Mutations in a 67-residue minibinder against a DUF3219 domain-containing protein

The target was a DUF3219 domain-containing protein from Bacillaceae.

Target sequence: MNTEVWLNKVPIKVFNYKEILDVDAKTLKSVTFDFEVRSEEYHTITTLLYDRTFDVNIPSRQRSFQGEIYNYSTSITNLYEKNQVGIFHLELREIK

Starting minibinder sequence: GRSWTVELKAGDVVAIAHVEEEDGRYRVQIKEPYRISMRLAESEEEYREVLAEAQRRVEAEAARRAQ

Backbone model:
Amino acid sequence: MNTEVWLNKVPIKVFNYKEILDVDAKTLKSVTFDFEVRSEEYHTITTLLYDRTFDVNIPSRQRSFQGEIYNYSTSITNLYEKNQVGIFHLELREIK
Amino acid sequence: GRSWTVELKAGDVVAIAHVEEEDGRYRVQIKEPYRISMRLAESEEEYREVLAEAQRRVEAEAARRAQ
């Protein structure tokens, strides 16, 4: 299933999308997902992730909220070399 | 808010943590040889755990290089 997550109007094609609900099992607490970053996209993506908060929109899941980055990490890849692909894992928490 | 850096070392392996603190929350960005990460720690205890985990990763990489 192809899912897009929009951060401040920037579309990101993601996989392993998951929602974490609050203790009431209804209220969204956070979302997690992975996405690929190619070497030529690295600067743009790291610049985007430097923001503290985002307008988050996930149309296929009917989600729209203000989010903050709770954590992110990239897998082992040297993104400074040409033709490399990194996998970023991102967790966004809803700002209430 | 305050900001500082922490150097994490083992053998030849070095990682740098850049930390920003505001209102008891810690934004911890860690740059390692093959990993870049950030964690929003909600307490000093959680912040110390983040650094300890990173130190363990640094030690693991140093051990791999020594083989």

The structures and the changes in binding described here were all predicted, not measured.

1. The first design carried four mutations: p.Glu22Arg on the second strand, p.Arg25Lys on the third, and p.Ile36Leu and p.Leu40Ile on the fourth. In the template, Glu22 formed a salt bridge with target Arg52, and Arg25 formed one with target Glu68 while lying close to the like-charged Arg93. Ile36 and Leu40 paired through their backbones with target Thr74 and Tyr70, and Leu40 also packed against Tyr70. Together the mutations were predicted to weaken binding, so the starting design remained the template. The new contacts could not be read reliably from the model. One likely contributor was p.Glu22Arg, which placed a positive charge where a negative one had faced Arg52, but the four effects were not separated.

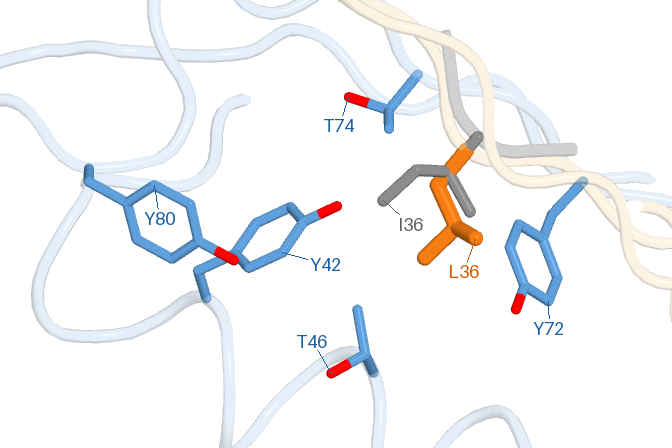
Close-up of p.Ile36Leu, with the old side chain in gray, the new one in orange and target residues, including Tyr72 and Thr74, in blue. These views use one predicted model apiece and draw its polar contacts as dashes; the text counts only contacts that most of the models share.

2. The second design carried p.Leu40Val alone. Leu40, on the fourth strand, packed against target Tyr70 and paired with it backbone to backbone. Computed binding went down, and the template was unchanged. The model gave no dependable view of Val40. Valine is smaller than leucine, so it probably offered less nonpolar surface to the ring of Tyr70.

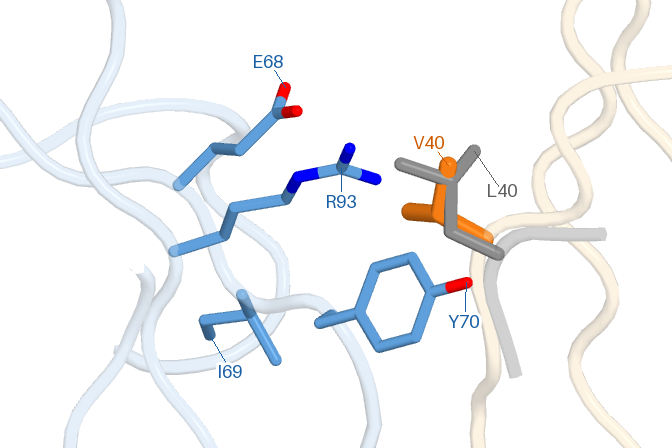
Close-up of p.Leu40Val with target residues Glu68, Ile69, Tyr70 and Arg93.

3. The third design combined p.Tyr34Lys, in the loop before the fourth strand, with p.Ser37Ala and p.Arg39Ile on that strand and p.Glu46Ser on the first helix. Tyr34 had only slight contact with target Ser75, Ile76 and Thr77, whereas Ser37 packed against Ser73. Arg39 hydrogen-bonded to Tyr70 and packed against it, and Glu46 also hydrogen-bonded to Tyr70. The combination was predicted to weaken binding and was not carried forward. Its interface was too uncertain to describe. Isoleucine and serine could not have reproduced the charged side chains at 39 and 46, which may have cost contacts with Tyr70, although no single mutation can be blamed.

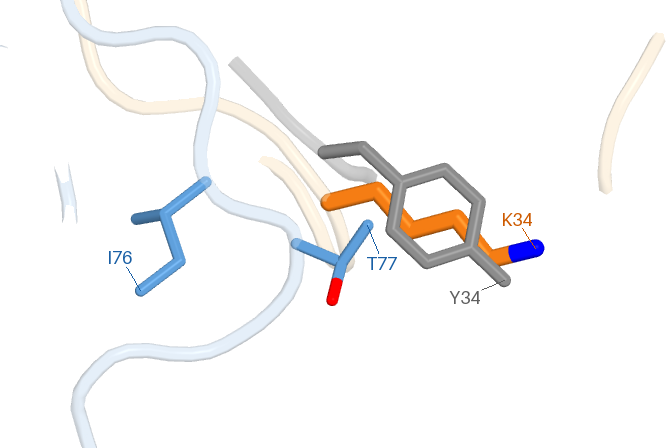
Close-up of p.Tyr34Lys with target residues Ile76 and Thr77.

4. The fourth design tested p.Ile36Thr. Ile36 sat on the fourth strand, where its backbone paired with that of target Thr74. Computed binding was essentially unchanged, and the template was kept. Thr36 preserved the backbone pairing, while Leu40 now packed against Glu68 and binder Glu42 came close to that like-charged residue. The retained pairing probably explains why so little changed, since it does not depend on the side chain.

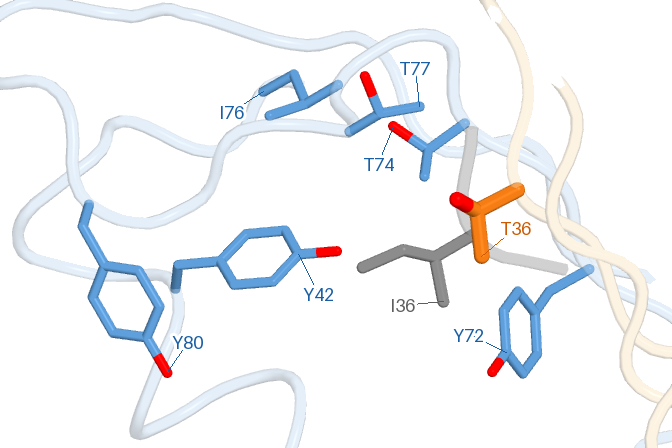
Close-up of p.Ile36Thr with target residues including Tyr72, Thr74 and Ile76.

5. The fifth design changed the same residue by p.Ile36Leu, this time alone. Ile36 again contributed its backbone pairing with target Thr74. The mutation was predicted to strengthen binding, and Leu36 entered the template. The pairing with Thr74 remained, Leu36 also packed against Tyr72, and Leu40 gained packing against Glu68. The likely benefit was the added nonpolar contact between leucine and the aromatic ring of Tyr72.

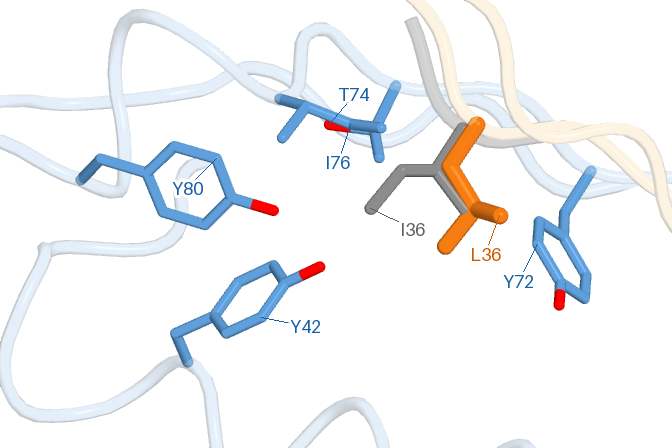
Close-up of p.Ile36Leu with target residues including Tyr72, Thr74 and Ile76.

6. The sixth design joined p.Leu40Gln on the fourth strand to p.Glu46Ile on the first helix. Leu40 packed against target Glu68 and Tyr70 and paired with the backbone of Tyr70; Glu46 by now made only marginal contact with Tyr70. Computed binding went down sharply, and neither mutation was retained. No trustworthy contacts could be assigned to the new residues. Replacing nonpolar Leu40 with polar glutamine probably removed favorable packing, though p.Glu46Ile was not tested separately.

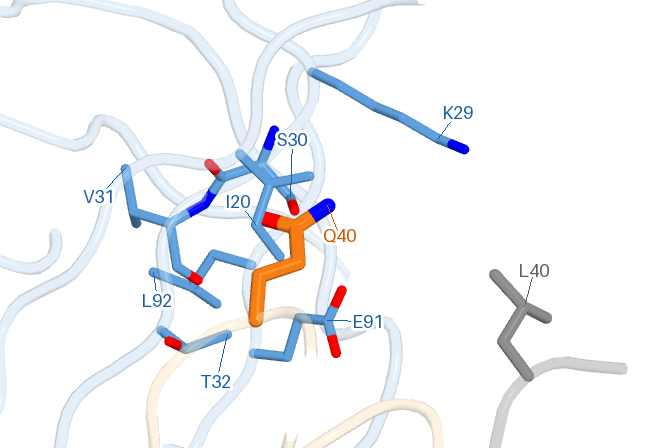
Close-up of p.Leu40Gln, laid onto the earlier design's pose, with target residues including Lys29, Val31 and Glu91.

7. The seventh design carried p.Met38Tyr. Met38 lay in the middle of the fourth strand, packing against target Ile69 and Tyr72 and pairing with the backbone of Tyr72. The mutation was predicted to strengthen binding, and the template was updated with it. Tyr38 kept the backbone pairing and packed against Arg52, Ile69, Tyr70 and Tyr72, while binder Arg27 gained packing against Arg52. The broad aromatic ring of tyrosine probably covered more of this mixed surface than methionine had.

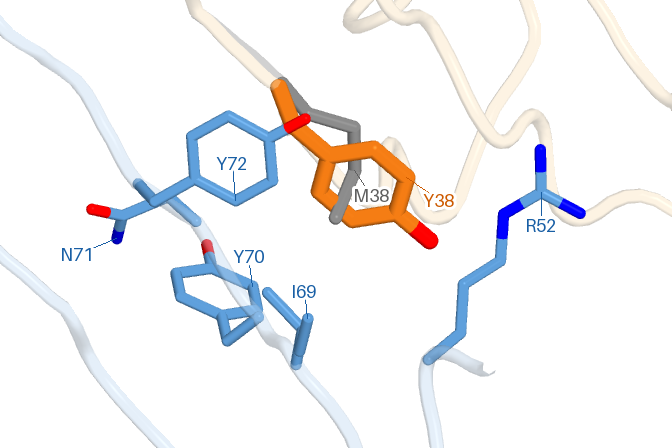
Close-up of p.Met38Tyr with target residues Arg52, Ile69, Tyr70, Asn71 and Tyr72.

8. The eighth design paired p.Arg27Tyr on the third strand with p.Glu42Asp in the loop after the fourth. Arg27 packed against target Arg52 despite their like charges, and Glu42 formed a salt bridge with Arg93. Computed binding went up, and both mutations were carried forward. Tyr27 still packed against Arg52, and Asp42 preserved the salt bridge. Elsewhere, Leu36 gained packing against Thr74, Tyr38 lost its packing against Tyr70, and Arg25 came close to Arg93. Removing the like charge opposite Arg52 was a plausible source of the gain, but the two mutations were not tested apart.

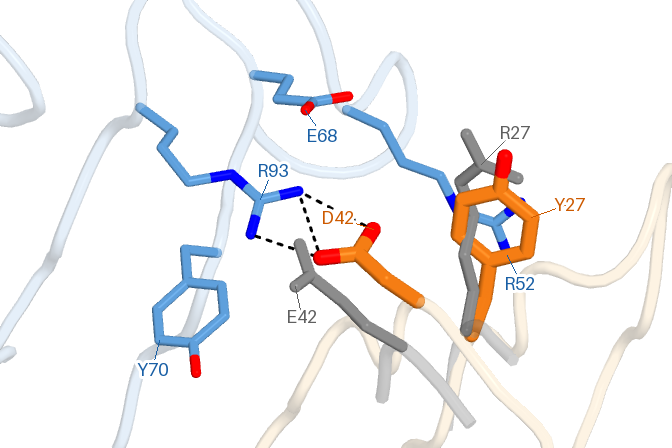
Close-up of p.Arg27Tyr and p.Glu42Asp with target residues Arg52, Glu68, Tyr70 and Arg93.

9. The ninth design combined p.Tyr34Asp, in the loop, with p.Arg35Val at the start of the fourth strand. Tyr34 paired through its backbone with target Ile76, while Arg35 made only slight contact with Ser73, Thr74 and Ile76. The pair was predicted to strengthen binding, and both joined the template. Asp34 kept the backbone pairing and added a hydrogen bond to Thr77, whereas Val35 touched its neighbors as lightly as arginine had. The new polar contact with Thr77 may have helped, although the share of each mutation is unknown.

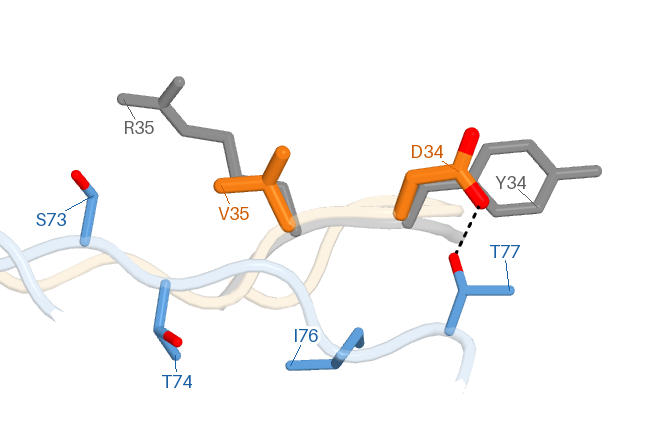
Close-up of p.Tyr34Asp and p.Arg35Val with target residues Ser73, Thr74, Ile76 and Thr77.

10. The tenth design combined p.Asp34Met and p.Tyr38Arg. Asp34 paired with the backbone of target Ile76 and hydrogen-bonded to Thr77; Tyr38 packed against Ile69, Asn71 and Tyr72 and paired with the backbone of Tyr72. Binding was predicted to weaken greatly, and the template stayed as it was. Met34 retained only packing against Thr77. The side chain of Arg38 hydrogen-bonded to the backbones of Leu49 and Tyr50 and packed against Tyr50 and Tyr72, with the backbone pairing to Tyr72 intact. Gln29 lost its hydrogen bond to Tyr72, Leu36 lost packing against Tyr72 and Ile76, and Arg39 gained packing against Asn71. The new hydrogen bonds apparently did not repay the lost contacts, though the two mutations' effects remain entangled.

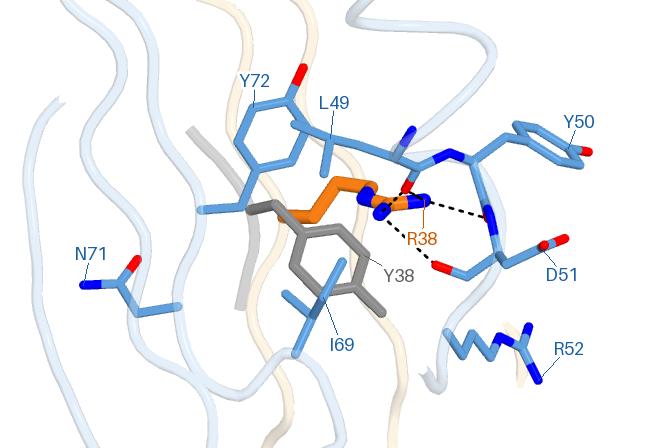
Close-up of p.Tyr38Arg with target residues including Leu49, Tyr50, Arg52 and Tyr72.

11. The eleventh design carried p.Gln29Trp and p.Lys31Leu on the third strand, p.Ser43Asn in a loop and p.Glu53Ala on the first helix. Gln29 hydrogen-bonded to target Tyr72, while the other three residues had no lasting contact with the target. Computed binding went up, and all four mutations entered the template. Trp29 packed against Arg52 and Leu31 against Ile76; Asn43 and Ala53 still made no lasting contact. Tyr38 gained packing against Arg52, while Leu36 lost its packing against Tyr72. The larger nonpolar surface on the third strand was the likeliest source of the gain, but the mutations were tested only as a group.

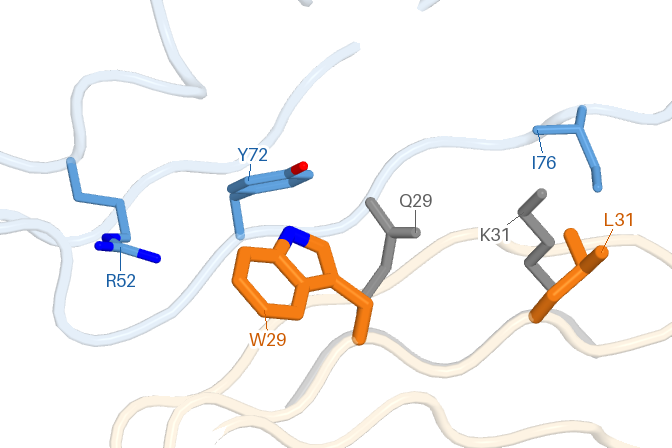
Close-up of p.Gln29Trp and p.Lys31Leu with target residues Arg52, Tyr72 and Ile76.

12. The twelfth design altered neighbors on the fourth strand, p.Ser37Leu and p.Tyr38Val. Ser37 packed against target Ser73. Tyr38 packed against Arg52, Ile69, Asn71 and Tyr72, and paired with the backbone of Tyr72. The double mutation was predicted to weaken binding severely, and the template was retained. The modelled interface was not clear enough to show what replaced those contacts. Valine is much smaller than tyrosine and has no aromatic ring, so lost packing at 38 was a probable factor; the part played by Leu37 was not isolated.

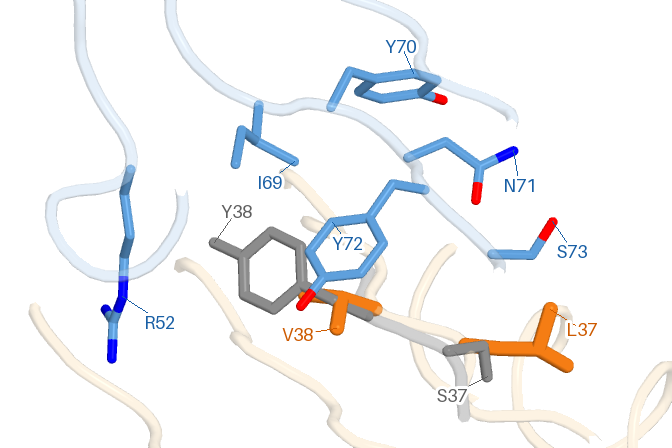
Close-up of p.Ser37Leu and p.Tyr38Val with target residues including Arg52, Ile69, Tyr72 and Ser73.

13. The thirteenth design brought together p.Leu31Tyr, p.Asp34Glu, p.Tyr38Phe and p.Arg39Asn. Leu31 packed against target Ile76, and Asp34 paired with its backbone. Tyr38 packed against Arg52, Ile69, Asn71 and Tyr72 and paired with the backbone of Tyr72, while Arg39 hydrogen-bonded to Tyr70 and packed against it. Computed binding went down, and the template was left alone. Tyr31 had no lasting contact. Glu34 kept its pairing with Ile76, and its backbone also hydrogen-bonded to Ser75. Phe38 kept its backbone pairing and packed only against Ile69 and Tyr72, while Asn39 touched Tyr70 and Asn71 slightly. The overall loss of side-chain contact fits the decline, without showing which mutation mattered most.

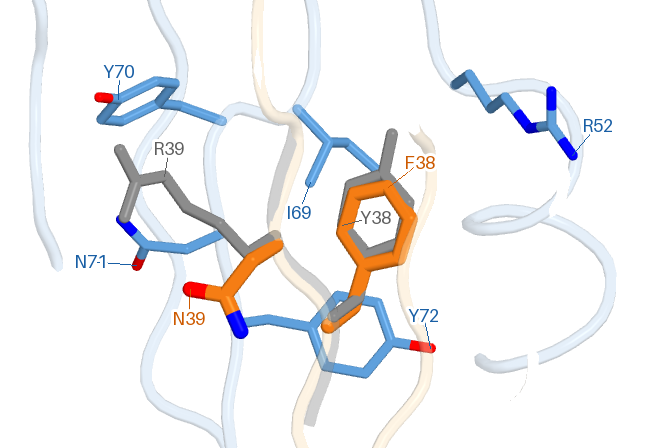
Close-up of p.Tyr38Phe and p.Arg39Asn with target residues Arg52, Ile69, Tyr70, Asn71 and Tyr72.

14. The fourteenth design carried p.Tyr38Met, restoring the starting residue at this position in the improved template. Tyr38 packed against target Arg52, Ile69, Asn71 and Tyr72 as well as pairing with the backbone of Tyr72. On its own, the reversal was predicted to weaken binding, and Tyr38 was kept. Met38 held the backbone pairing but packed only against Tyr72. Methionine lacks an aromatic ring, which probably left it less able to cover the surrounding side chains.

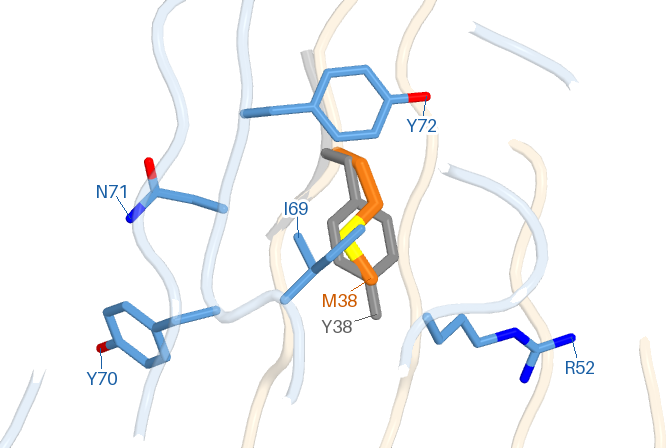
Close-up of p.Tyr38Met with target residues Arg52, Ile69, Tyr70, Asn71 and Tyr72.

15. The fifteenth design carried p.Leu36Ile, another single reversal on the fourth strand. Leu36 paired with the backbone of target Thr74 and packed against Ile76. Computed binding went down, and Leu36 stayed in the template. Ile36 nevertheless showed the same pairing and the same packing. The listed contacts therefore do not explain the loss; a difference in how the two side chains fit is possible but was not resolved.

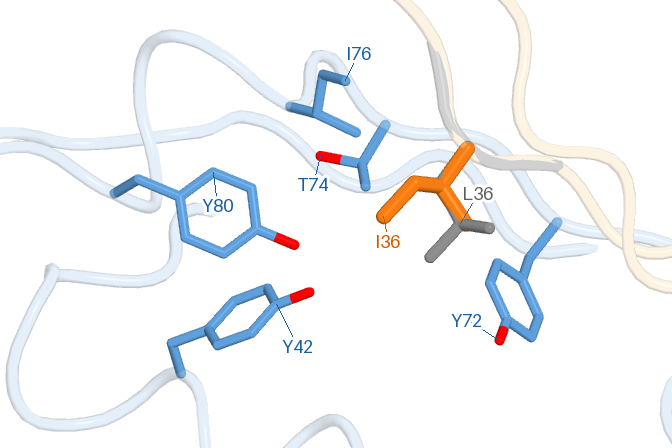
Close-up of p.Leu36Ile with target residues including Tyr72, Thr74 and Ile76.

16. The sixteenth design combined p.Arg25Val and p.Tyr27Trp on the third strand with p.Leu36Glu and p.Tyr38Met on the fourth. Arg25 formed a salt bridge with target Glu68 while lying near Arg93, and Tyr27 packed against Arg52. Leu36 paired with Thr74 and packed against Ile76; Tyr38 packed against Arg52, Ile69, Asn71 and Tyr72 and paired with the last of these. The set was predicted to weaken binding by a large margin, and none of it was adopted. Val25 had no lasting contact, whereas Trp27 packed against both Tyr50 and Arg52. Glu36 gained a hydrogen bond to Tyr42 and kept its other contacts, and Met38 lost those with Arg52 and Asn71. Losing the charge pair with Glu68 was one probable cost among several that cannot be separated.

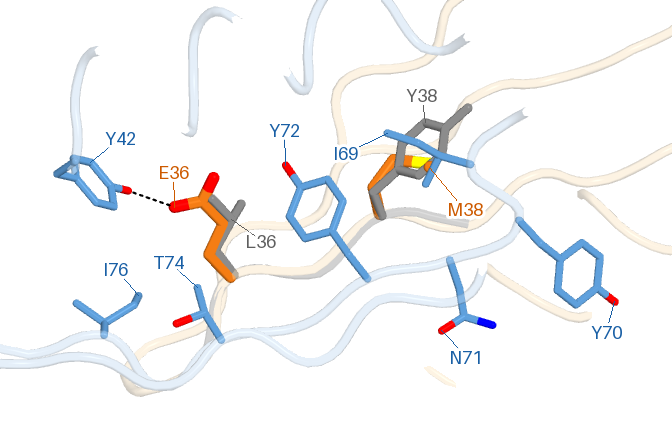
Close-up of p.Leu36Glu and p.Tyr38Met with target residues including Tyr42, Ile69, Tyr72 and Ile76.

17. The seventeenth design carried p.Arg39Trp. Arg39, on the fourth strand, hydrogen-bonded to target Tyr70 and packed against it. Computed binding held about level, and the template did not change. Trp39 packed against Asn71 instead, while Tyr38 lost its own packing against that residue. The large tryptophan side chain may have offset the lost contacts with Tyr70 without adding a net advantage.

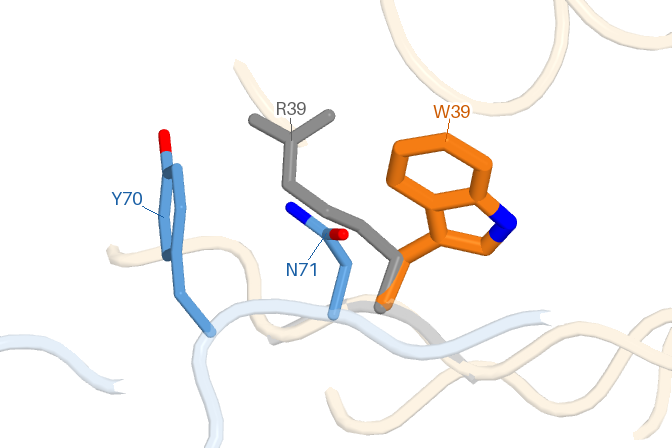
Close-up of p.Arg39Trp with target residues Tyr70 and Asn71.

18. The eighteenth design carried p.Asp42Gln in the loop after the fourth strand. Asp42 formed a salt bridge with target Arg93. The mutation was predicted to weaken binding, and Asp42 was retained. Gln42 made only slight contact with Arg93, and Arg25 no longer lay close to that residue. Glutamine is uncharged, so the loss of the salt bridge probably accounted for the decline.

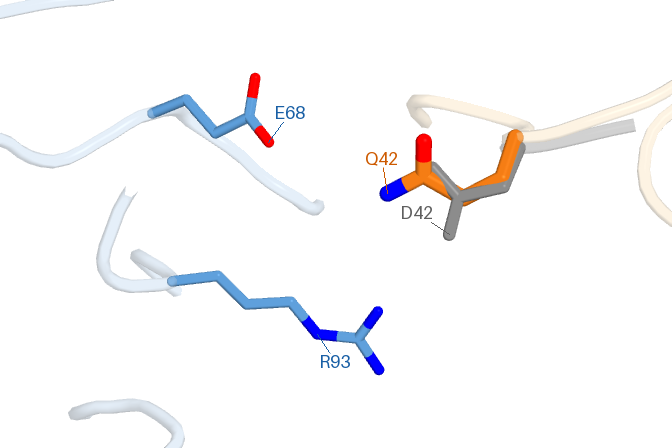
Close-up of p.Asp42Gln with target residues Glu68 and Arg93.

The best design overall was the eleventh, whose predicted binding was far stronger than that of the starting design. It combined the mutations carried forward from designs 5, 7, 8, 9 and 11.

Final design sequence: GRSWTVELKAGDVVAIAHVEEEDGRYYVWILEPDVLSYRLADNEEEYREVLAAAQRRVEAEAARRAQ

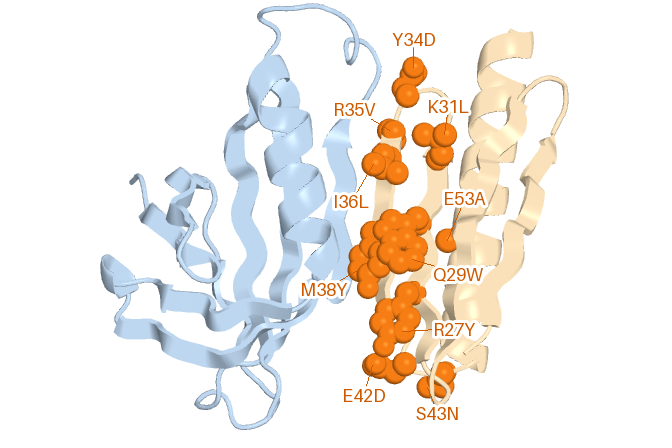
The whole final complex, with the target in pale blue, the binder in pale orange and the side chains that differ from the start as orange spheres.

The predictions favor a binder whose fourth strand pairs with the target strand running from Tyr70 to Thr74, with well-chosen side chains along it. Position 38 carried the clearest preference. Tyrosine, which packed against Arg52, Ile69, Asn71 and Tyr72, outperformed methionine in both directions of the exchange, while arginine, valine and phenylalanine appeared only in combinations that lost predicted binding. Leucine was preferred at 36: it beat isoleucine in both single tests, even though the contacts did not always show why, and threonine merely matched isoleucine. Leucine also suited 40, beside Tyr70 and Glu68, where valine alone was worse.

Charge mattered at the edges of the site. An acidic residue at 42 is favored opposite Arg93, since glutamine was worse; aspartate and glutamate both formed the salt bridge, but were never compared in isolation. Arginine at 25 paired with Glu68, and its replacements fared poorly only within larger combinations. Near Arg52, the final design used Glu20 for a salt bridge and Tyr27, Trp29 and Tyr38 for packing. Added positive charge there is best avoided, although that advice rests on combined mutations.

Other preferences are less certain. Leucine at 31, against Ile76, and aspartate at 34 both arrived in favorable groups, while serine at 37 was changed only in unfavorable ones. Position 39 was more tolerant, with arginine and tryptophan predicted to perform about equally. Overall, the predictions favor broad aromatic packing around Arg52 and Tyr72, leucines along the paired strand and opposite charges facing Glu68 and Arg93. They advise against shrinking the side chain at 38 or 40, or giving up the negative charge at 42.